# Antibody variants against an ArsR family transcriptional regulator

The target is an ArsR family transcriptional regulator from Nitrososphaerota.

Target sequence: MDWPILTIVVVRDRLKQAILVAVADKEMMKIIECATVHPKSVISIIKETGISHSTAYRKIKWMLEEGLLFTEKIEITPDGKKFSLFKSTLKSIEIKYHEGKMTVQVEYNVNVLERTAERLFSLGPD

Starting antibody Fv: VH: QVQLVQSGAEVKKPGASVKVSCKASGYTFTSRTINWVRQAPGQGLEWMGWIDPEFDESDYAQKVQGRVTMTADTSTSTAYMDLRSLRSDDTAVYYCARNNFGPFESGMDVWGQGTTVTVSS VL: DIVMTQTPLSLSVTPGQPASISCKSSQSLVDKDVTGSFYWYLQKPGQPPQLLIYEISNRFSGVPDRFSGSGSGTDFTLKISRVEAEDVGIYYCMQETSDSSTFGQGTKVEIK

Predicted starting complex, target first:
Amino acid sequence: MDWPILTIVVVRDRLKQAILVAVADKEMMKIIECATVHPKSVISIIKETGISHSTAYRKIKWMLEEGLLFTEKIEITPDGKKFSLFKSTLKSIEIKYHEGKMTVQVEYNVNVLERTAERLFSLGPD
Amino acid sequence: QVQLVQSGAEVKKPGASVKVSCKASGYTFTSRTINWVRQAPGQGLEWMGWIDPEFDESDYAQKVQGRVTMTADTSTSTAYMDLRSLRSDDTAVYYCARNNFGPFESGMDVWGQGTTVTVSS
Amino acid sequence: DIVMTQTPLSLSVTPGQPASISCKSSQSLVDKDVTGSFYWYLQKPGQPPQLLIYEISNRFSGVPDRFSGSGSGTDFTLKISRVEAEDVGIYYCMQETSDSSTFGQGTKVEIK
Repeated sequence: MDWPILTIVVVRDRLKQAILVAVADKEMMKIIECATVHPKSVISIIKETGISHSTAYRKIKWMLEEGLLFTEKIEITPDGKKFSLFKSTLKSIEIKYHEGKMTVQVEYNVNVLERTAERLFSLGPD
Repeated sequence: QVQLVQSGAEVKKPGASVKVSCKASGYTFTSRTINWVRQAPGQGLEWMGWIDPEFDESDYAQKVQGRVTMTADTSTSTAYMDLRSLRSDDTAVYYCARNNFGPFESGMDVWGQGTTVTVSS
Repeated sequence: DIVMTQTPLSLSVTPGQPASISCKSSQSLVDKDVTGSFYWYLQKPGQPPQLLIYEISNRFSGVPDRFSGSGSGTDFTLKISRVEAEDVGIYYCMQETSDSSTFGQGTKVEIK
């Protein structure tokens, strides 16, 4: 019954660039780490990472746009207030640099049945 | 021509509540958060909290936690600050201010004209 | 809460002369667990505050180049190379961290 539920994919183009930017950015890595296991609201991410409100919002919005974060669910409080819970799209990131060639491989943190690589990320040739 | 236009002055008695409005125009209302900052007569600026119209989240300064609610109505592009259980030391000018998250500039770049709230017996 | 302490609280300057305002935070705005932001605002008489400097040293659009900001850690400075009549008002520093935002007490700048 232990089918592989993990897909390691070599990423290209736009997502590759976004990942390289994010791993070089201390604050973006804190956001990814914070939201890898459990989905988090923006305010939870701010409080857990120690990143200022303005900086966290800017980076979260950019990471959502680039597909590094996704909205896993929307919750409604008893008083009717809505808030979004975000999760890292990627469960693991592996960067290899060998003889002038850089490759990025990832393991997705999203439900495999709800996603294709082309719908979330470009896999086309660079 | 980004503007924040606030509701008019209010006179209240201790124990009452006040709700100040802040209508935004000239930009996409959900693209930025709104801060609330107050200034008691002859005093400095005091940050009260922020509201995010996009994700419907807010955070408040500890001094007003439990007495303040900040909301946003995206259909009218209006932010609200509701302060309850008013005390005489809540007498102040209340400002709303848009927080900019742009790649080139940050900070409270556009401010409302201010709303005077007077709390007296 | 992080306390922001400004010195001096009042400054009287001859037109054309420089001015310098200090702002100190009660703890570092940047360390391994915290990344805070730092700003300067000006409130001219009878007006709402306006943004002057964001992220320590960057002038907001339309702010003259006679204004400059610097600093790191706990110590921050705003300098006006040549004070003009339009520069009168109260200058506030402000920090923004994950927990809160706080202003300094303000520094009143007047022309003598």

Nothing here is measured in a lab: the structures and the effect of every change are computer predictions.

## The light-chain loops and the edge of CDR-H2

Trial 1. What does L:E96Y do in CDR-L3? The starting design has no reliable placement on the target, so the glutamate's contacts are unknown. (H: and L: mark the antibody's heavy and light chains, each numbered sequentially; target residues have no prefix.)

Prediction: The change is expected to weaken binding, so the start remains the parent, the best design so far. The variant cannot be placed reliably either, leaving no contacts to explain the loss.

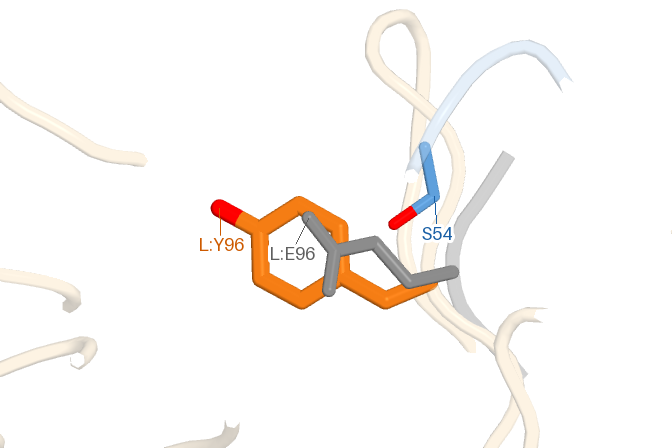
L:E96Y near target S54, with the old binder laid onto the new pose, the old side chain in gray, the new one in orange and target residues in blue. Only one of the repeated predictions is pictured each time, with dashes for its possible hydrogen bonds; the discussion ignores those that don't recur across predictions.

Trial 2. What happens with L:K32W, which puts a large aromatic ring in place of a CDR-L1 lysine with no known partner?

Prediction: The variant underperforms in silico and is dropped. Its position on the target is uncertain, and so is the reason.

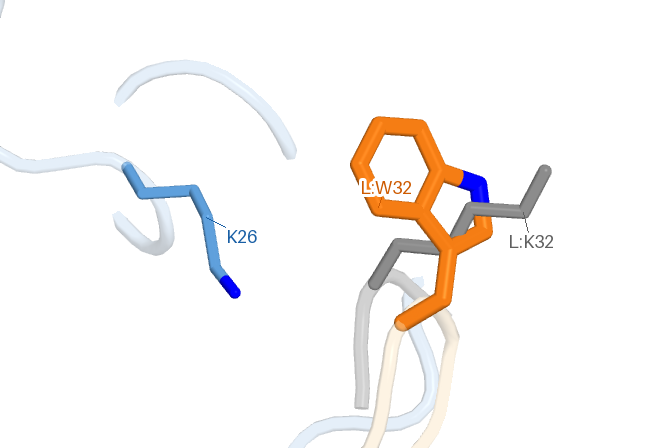
L:K32W beside target K26.

Trial 3. How does H:S58G fare, removing the side chain of a CDR-H2 serine whose contacts are likewise unknown?

Prediction: Predicted binding is weaker, and the parent stays. Glycine may loosen the backbone here, but there is no dependable model of the complex to check this against.

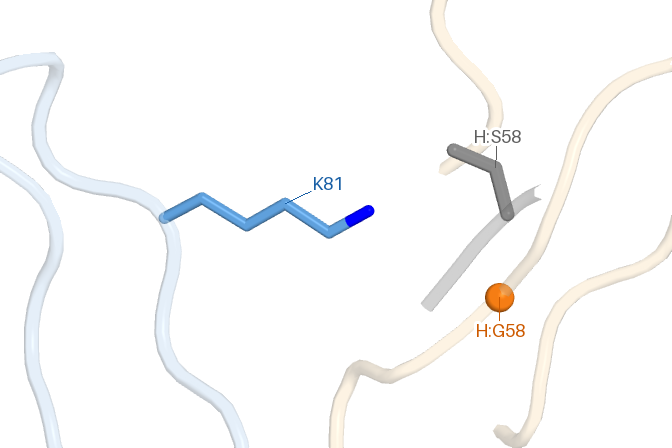
H:S58G beside target K81.

Trial 4. What follows from L:K32D + L:D99W, which reverses a charge in CDR-L1 and trades an acid for an aromatic ring in CDR-L3? Neither old residue has a known contact.

Prediction: The pair is predicted to strengthen binding, and both changes enter the parent. L:D32 forms a backbone hydrogen bond with target K30, while L:W99 only grazes K47. An acid plausibly suits the neighbourhood of a target lysine better than the original lysine or the tryptophan of trial 2. Still, the changes arrive together, so neither can take the credit alone.

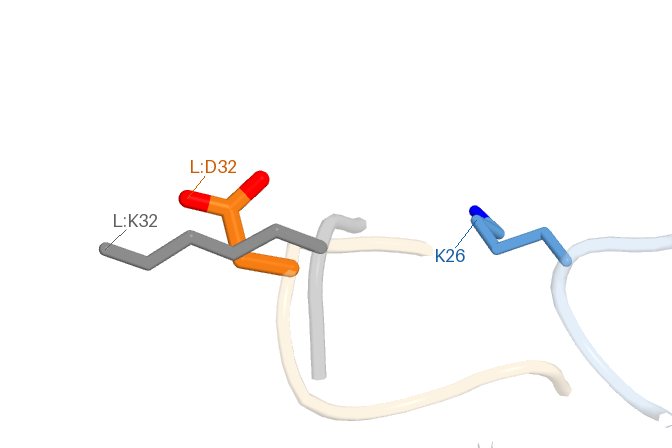
L:K32D beside target K26.

## The heavy-chain loops around target Y57 and R58

Trial 5. What is the effect of H:N100G, at a CDR-H3 asparagine that makes no consistent contact with the target?

Prediction: This is a predicted gain, and the variant becomes the parent. The glycine merely brushes R58, but contacts shift around it. H:W50 gains a hydrogen bond to H53, H:F55 moves from V42 to Y57, and H:D56 gains a backbone hydrogen bond to K81. Hydrogen bonds from H:T33 to H53 and from H:D52 to Y57 disappear. The benefit is probably indirect, with a small, flexible residue letting the heavy-chain loops settle differently.

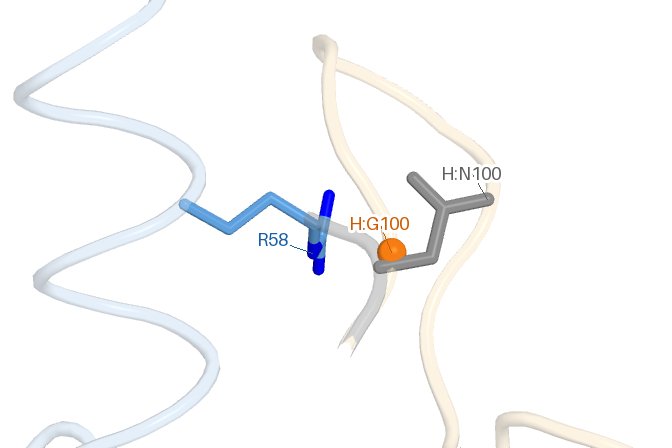
H:N100G near target R58, with the old binder laid onto the new pose.

Trial 6. What does H:E57Q do to a CDR-H2 position where glutamate lies against target Y57 and hydrogen-bonds to it?

Prediction: Predicted binding is about the same, so the parent keeps its glutamate. Glutamine makes both contacts with Y57, which suggests that reach and hydrogen bonding matter more here than negative charge.

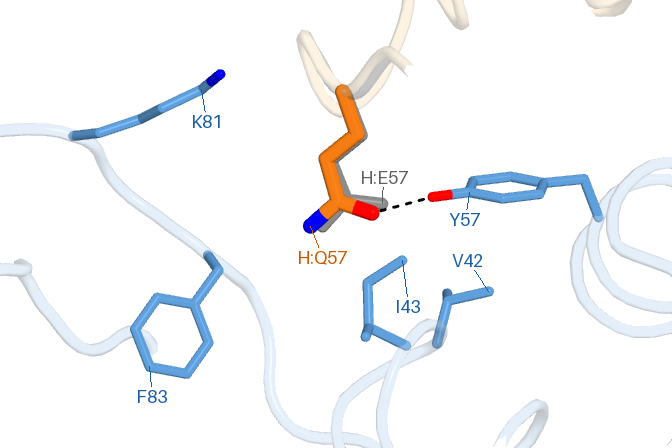
H:E57Q among target V42, I43, Y57, K81 and F83.

Trial 7. How does H:T30G + H:E57I compare with the parent? The CDR-H1 threonine has a backbone hydrogen bond to K61, and the glutamate has its two contacts with Y57.

Prediction: The variant is predicted to bind more weakly and is set aside. H:G30 keeps the backbone bond, but H:I57 leaves Y57 and rests against I43. Elsewhere, H:F55 meets V42, H:F104 meets M28 and L:S37 hydrogen-bonds to S52, while H:F101 loses W62 and H:P103 loses V21. Unlike glutamate or glutamine, isoleucine has no side-chain hydrogen bond to offer Y57. That is a plausible cause, though the glycine may contribute too.

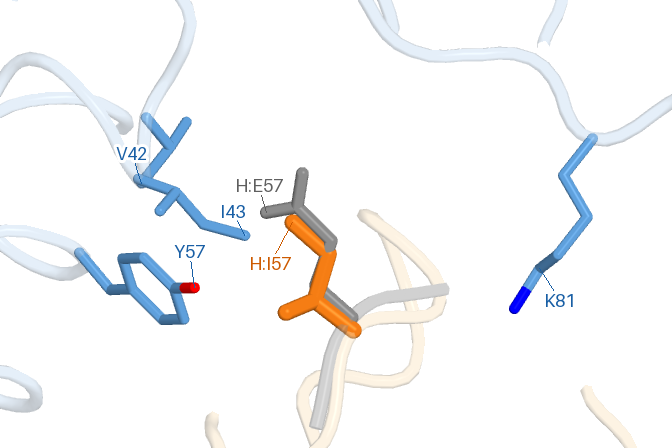
H:E57I among target V42, I43, Y57 and K81.

Trial 8. What comes of H:D56S, replacing the CDR-H2 aspartate that has a backbone hydrogen bond to K81?

Prediction: The result is a predicted loss, and the aspartate stays. Serine hardly reaches K81. In the light chain, L:S37 loses a hydrogen bond to T55 and L:E96 comes against S52. Since serine has the same backbone atoms, the aspartate may help by shaping the turn or by attracting the lysine's positive charge.

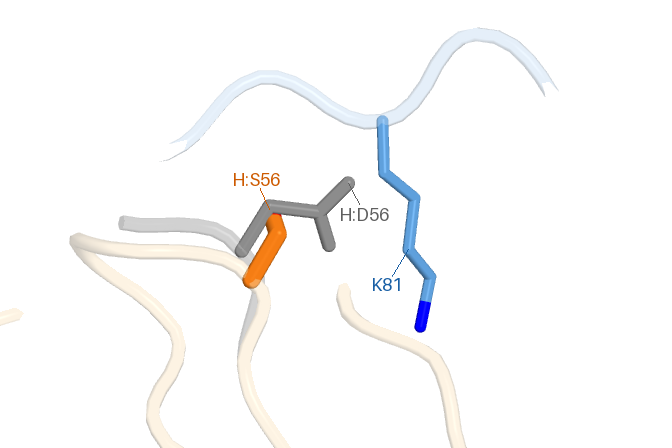
H:D56S beside target K81.

Trial 9. What about H:E54S + H:G100Y? In the parent, the CDR-H2 glutamate forms a salt bridge with K61, and the CDR-H3 glycine just brushes R58.

Prediction: Predicted binding is far weaker, and neither change is kept. The antibody no longer has a trustworthy position on the target. Serine cannot make the salt bridge, and tyrosine adds bulk where glycine is favored over asparagine. Either could be responsible, and this trial cannot separate them.

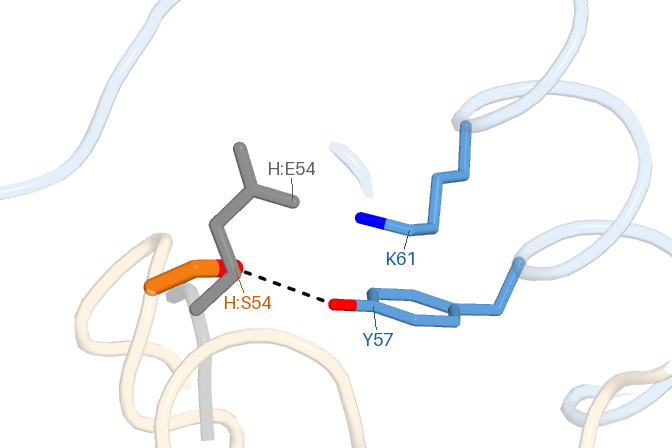
H:E54S near target Y57 and K61.

## CDR-H3 and the loops beside it

Trial 10. What does H:S106R do in CDR-H3, where the serine sits against target R58?

Prediction: The change is predicted to weaken binding and is not carried forward. The arginine still touches R58, but its positive charge lies close to both R58 and K59, and H:D56 loses its backbone bond to K81. Repulsion from this basic patch is the likely cause.

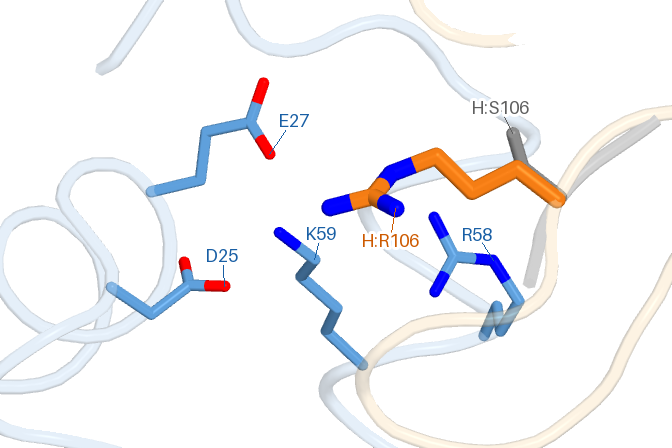
H:S106R among target D25, E27, R58 and K59.

Trial 11. What does H:F101R do in the same loop, where the phenylalanine lies against K61, W62 and E65?

Prediction: The variant is predicted to bind more tightly and becomes the parent. H:R101 trades the ring's packing for a salt bridge with E65. H:E57 also gains contact with I43, while H:P103 leaves V21 and the hydrogen bonds from H:W50 to H53 and from L:S37 to T55 are lost. The charge pair appears to outweigh these losses. Comparison with trial 10 suggests that the value of an arginine depends on the charge it faces, even within one loop.

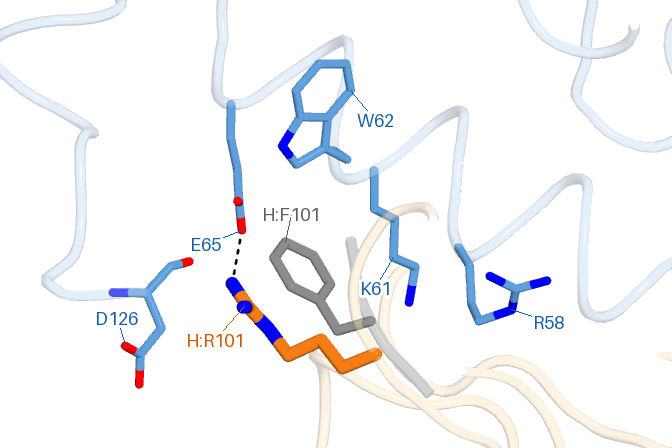
H:F101R among target R58, K61, W62, E65 and D126.

Trial 12. How does H:F55T + L:E55Y fare? The CDR-H2 phenylalanine nestles against Y57, K61 and F86, whereas the CDR-L2 glutamate only skims T55 and R58.

Prediction: The pair brings a large predicted loss, and the parent stands. The modelled complex is too uncertain to show new contacts. Threonine is probably too small to cover the surface the ring occupies, although a bulky tyrosine in the light chain could also disturb the fit.

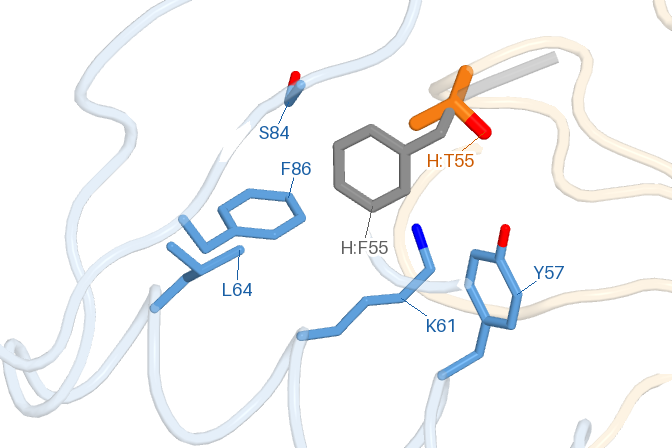
H:F55T among target Y57, K61, L64, S84 and F86.

Trial 13. What is the effect of H:F104E, at a CDR-H3 phenylalanine resting on V21 and M28?

Prediction: The variant underperforms by a wide margin in silico and is discarded. Glutamate gives up both contacts and only grazes R58, and H:E57 loses I43. The nonpolar patch formed by valine and methionine likely suits an aromatic ring much better than a carboxylate, which is costly to remove from water.

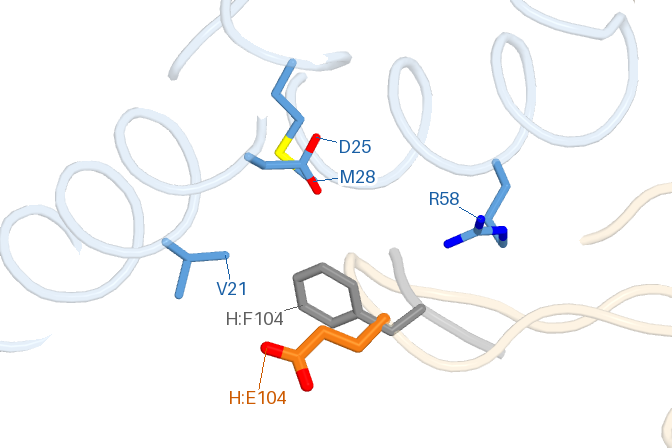
H:F104E among target V21, D25, M28 and R58.

Trial 14. What happens with H:P103D, where the proline touches M28 and W62 and has a backbone hydrogen bond to R58?

Prediction: The antibody is predicted to bind far more weakly, so the proline stays. With no reliable placement for the variant, the reason can only be inferred. Proline both stiffens the loop and offers a nonpolar ring to M28 and W62, and aspartate does neither.

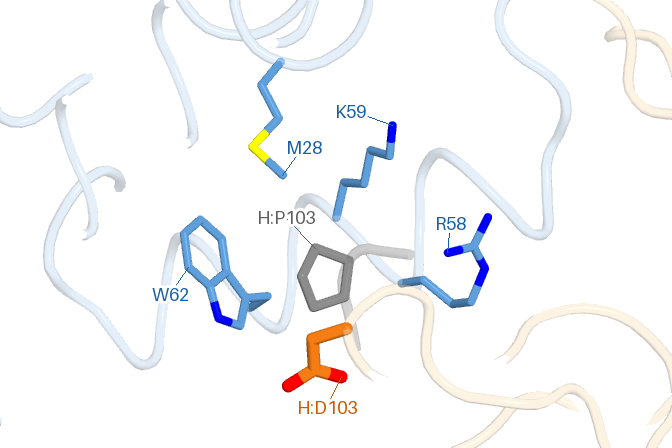
H:P103D near target M28, R58, K59 and W62, with the variant laid onto the earlier design's pose.

## CDR-L1 and CDR-H1

Trial 15. What follows from L:D33Q + L:V34Q in CDR-L1? The aspartate lightly touches T49 and G50, and the valine has no lasting contact.

Prediction: Predicted binding is essentially unchanged, and the parent is retained. L:Q33 keeps the same faint contacts, while L:Q34 comes to rest on G50. These positions seem to be peripheral, where an added contact need not bring a benefit.

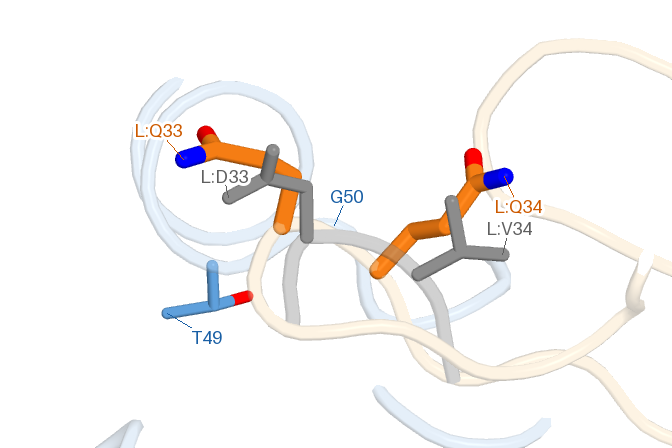
L:D33Q + L:V34Q beside target T49 and G50.

Trial 16. What does H:T30S do, trimming a methyl group from the CDR-H1 threonine with the backbone hydrogen bond to K61?

Prediction: The variant performs about as well as the parent in silico, and threonine is kept. Serine preserves the bond, as glycine does in trial 7, presumably because this contact depends little on the side chain.

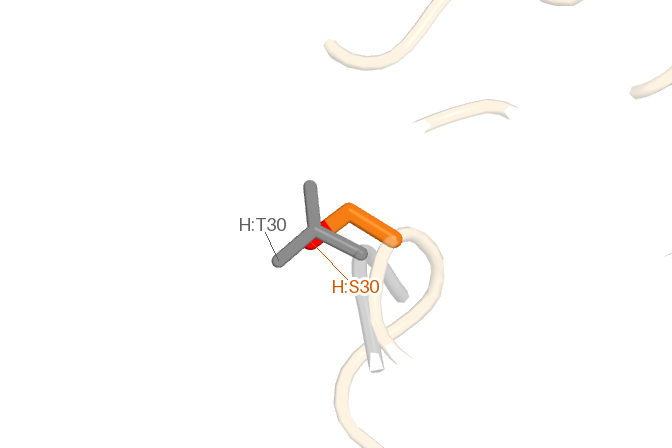
H:T30S, with no target residue close enough to be drawn.

## The whole interface

The best design overall is the one from trial 11, carrying L:K32D + L:D99W + H:N100G + H:F101R. Its predicted binding is far stronger than that of the start, and its interface is modelled with confidence.

Final antibody Fv: VH: QVQLVQSGAEVKKPGASVKVSCKASGYTFTSRTINWVRQAPGQGLEWMGWIDPEFDESDYAQKVQGRVTMTADTSTSTAYMDLRSLRSDDTAVYYCARNGRGPFESGMDVWGQGTTVTVSS VL: DIVMTQTPLSLSVTPGQPASISCKSSQSLVDDDVTGSFYWYLQKPGQPPQLLIYEISNRFSGVPDRFSGSGSGTDFTLKISRVEAEDVGIYYCMQETSWSSTFGQGTKVEIK

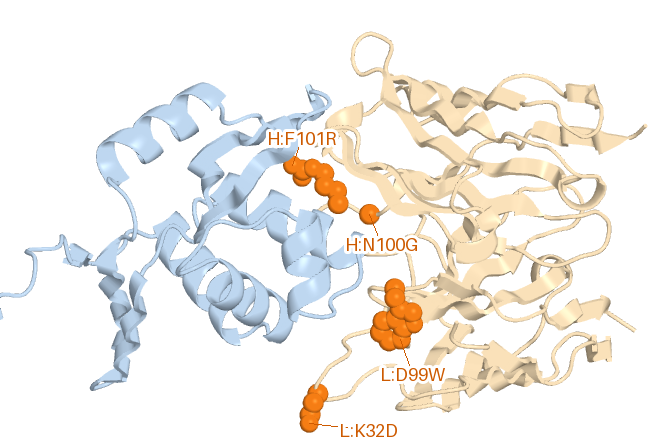
The whole final complex, with the target in pale blue, the binder in pale orange and the side chains that differ from the start as orange spheres.

What does this target want from a binder? The predictions favor an interface led by the heavy chain. In CDR-H3, they favor nonpolar rings at H:P103 and H:F104 to cover V21, M28 and W62, a positive charge at H:R101 to pair with E65, and a minimal residue at H:G100. Backbone hydrogen bonds from H:G102 and H:P103 hold R58.

In CDR-H2, the favored arrangement surrounds Y57 and K61. The aromatic H:W50 and H:F55 lie against Y57, the acidic H:D52 and H:E54 form salt bridges with K61, and H:E57 supplies a hydrogen bond that glutamine can also make. Aspartate is preferred to serine at H:D56. Support for H:E54 and H:F55 comes from contacts and paired changes, and for H:W50 and H:D52 from contacts alone.

The light chain adds hydrogen bonds from L:T35 to K30 and from L:E96 to S54, and L:D32 and L:W99 are favored as a pair. L:D33, L:V34 and H:T30 allow some variation.

The predictions argue against acids in place of the nonpolar CDR-H3 rings and against a positive charge at H:S106 beside R58 and K59. Less certainly, they also disfavor adding bulk at H:G100, shrinking H:F55, or removing the polar contacts of H:E54 and H:E57.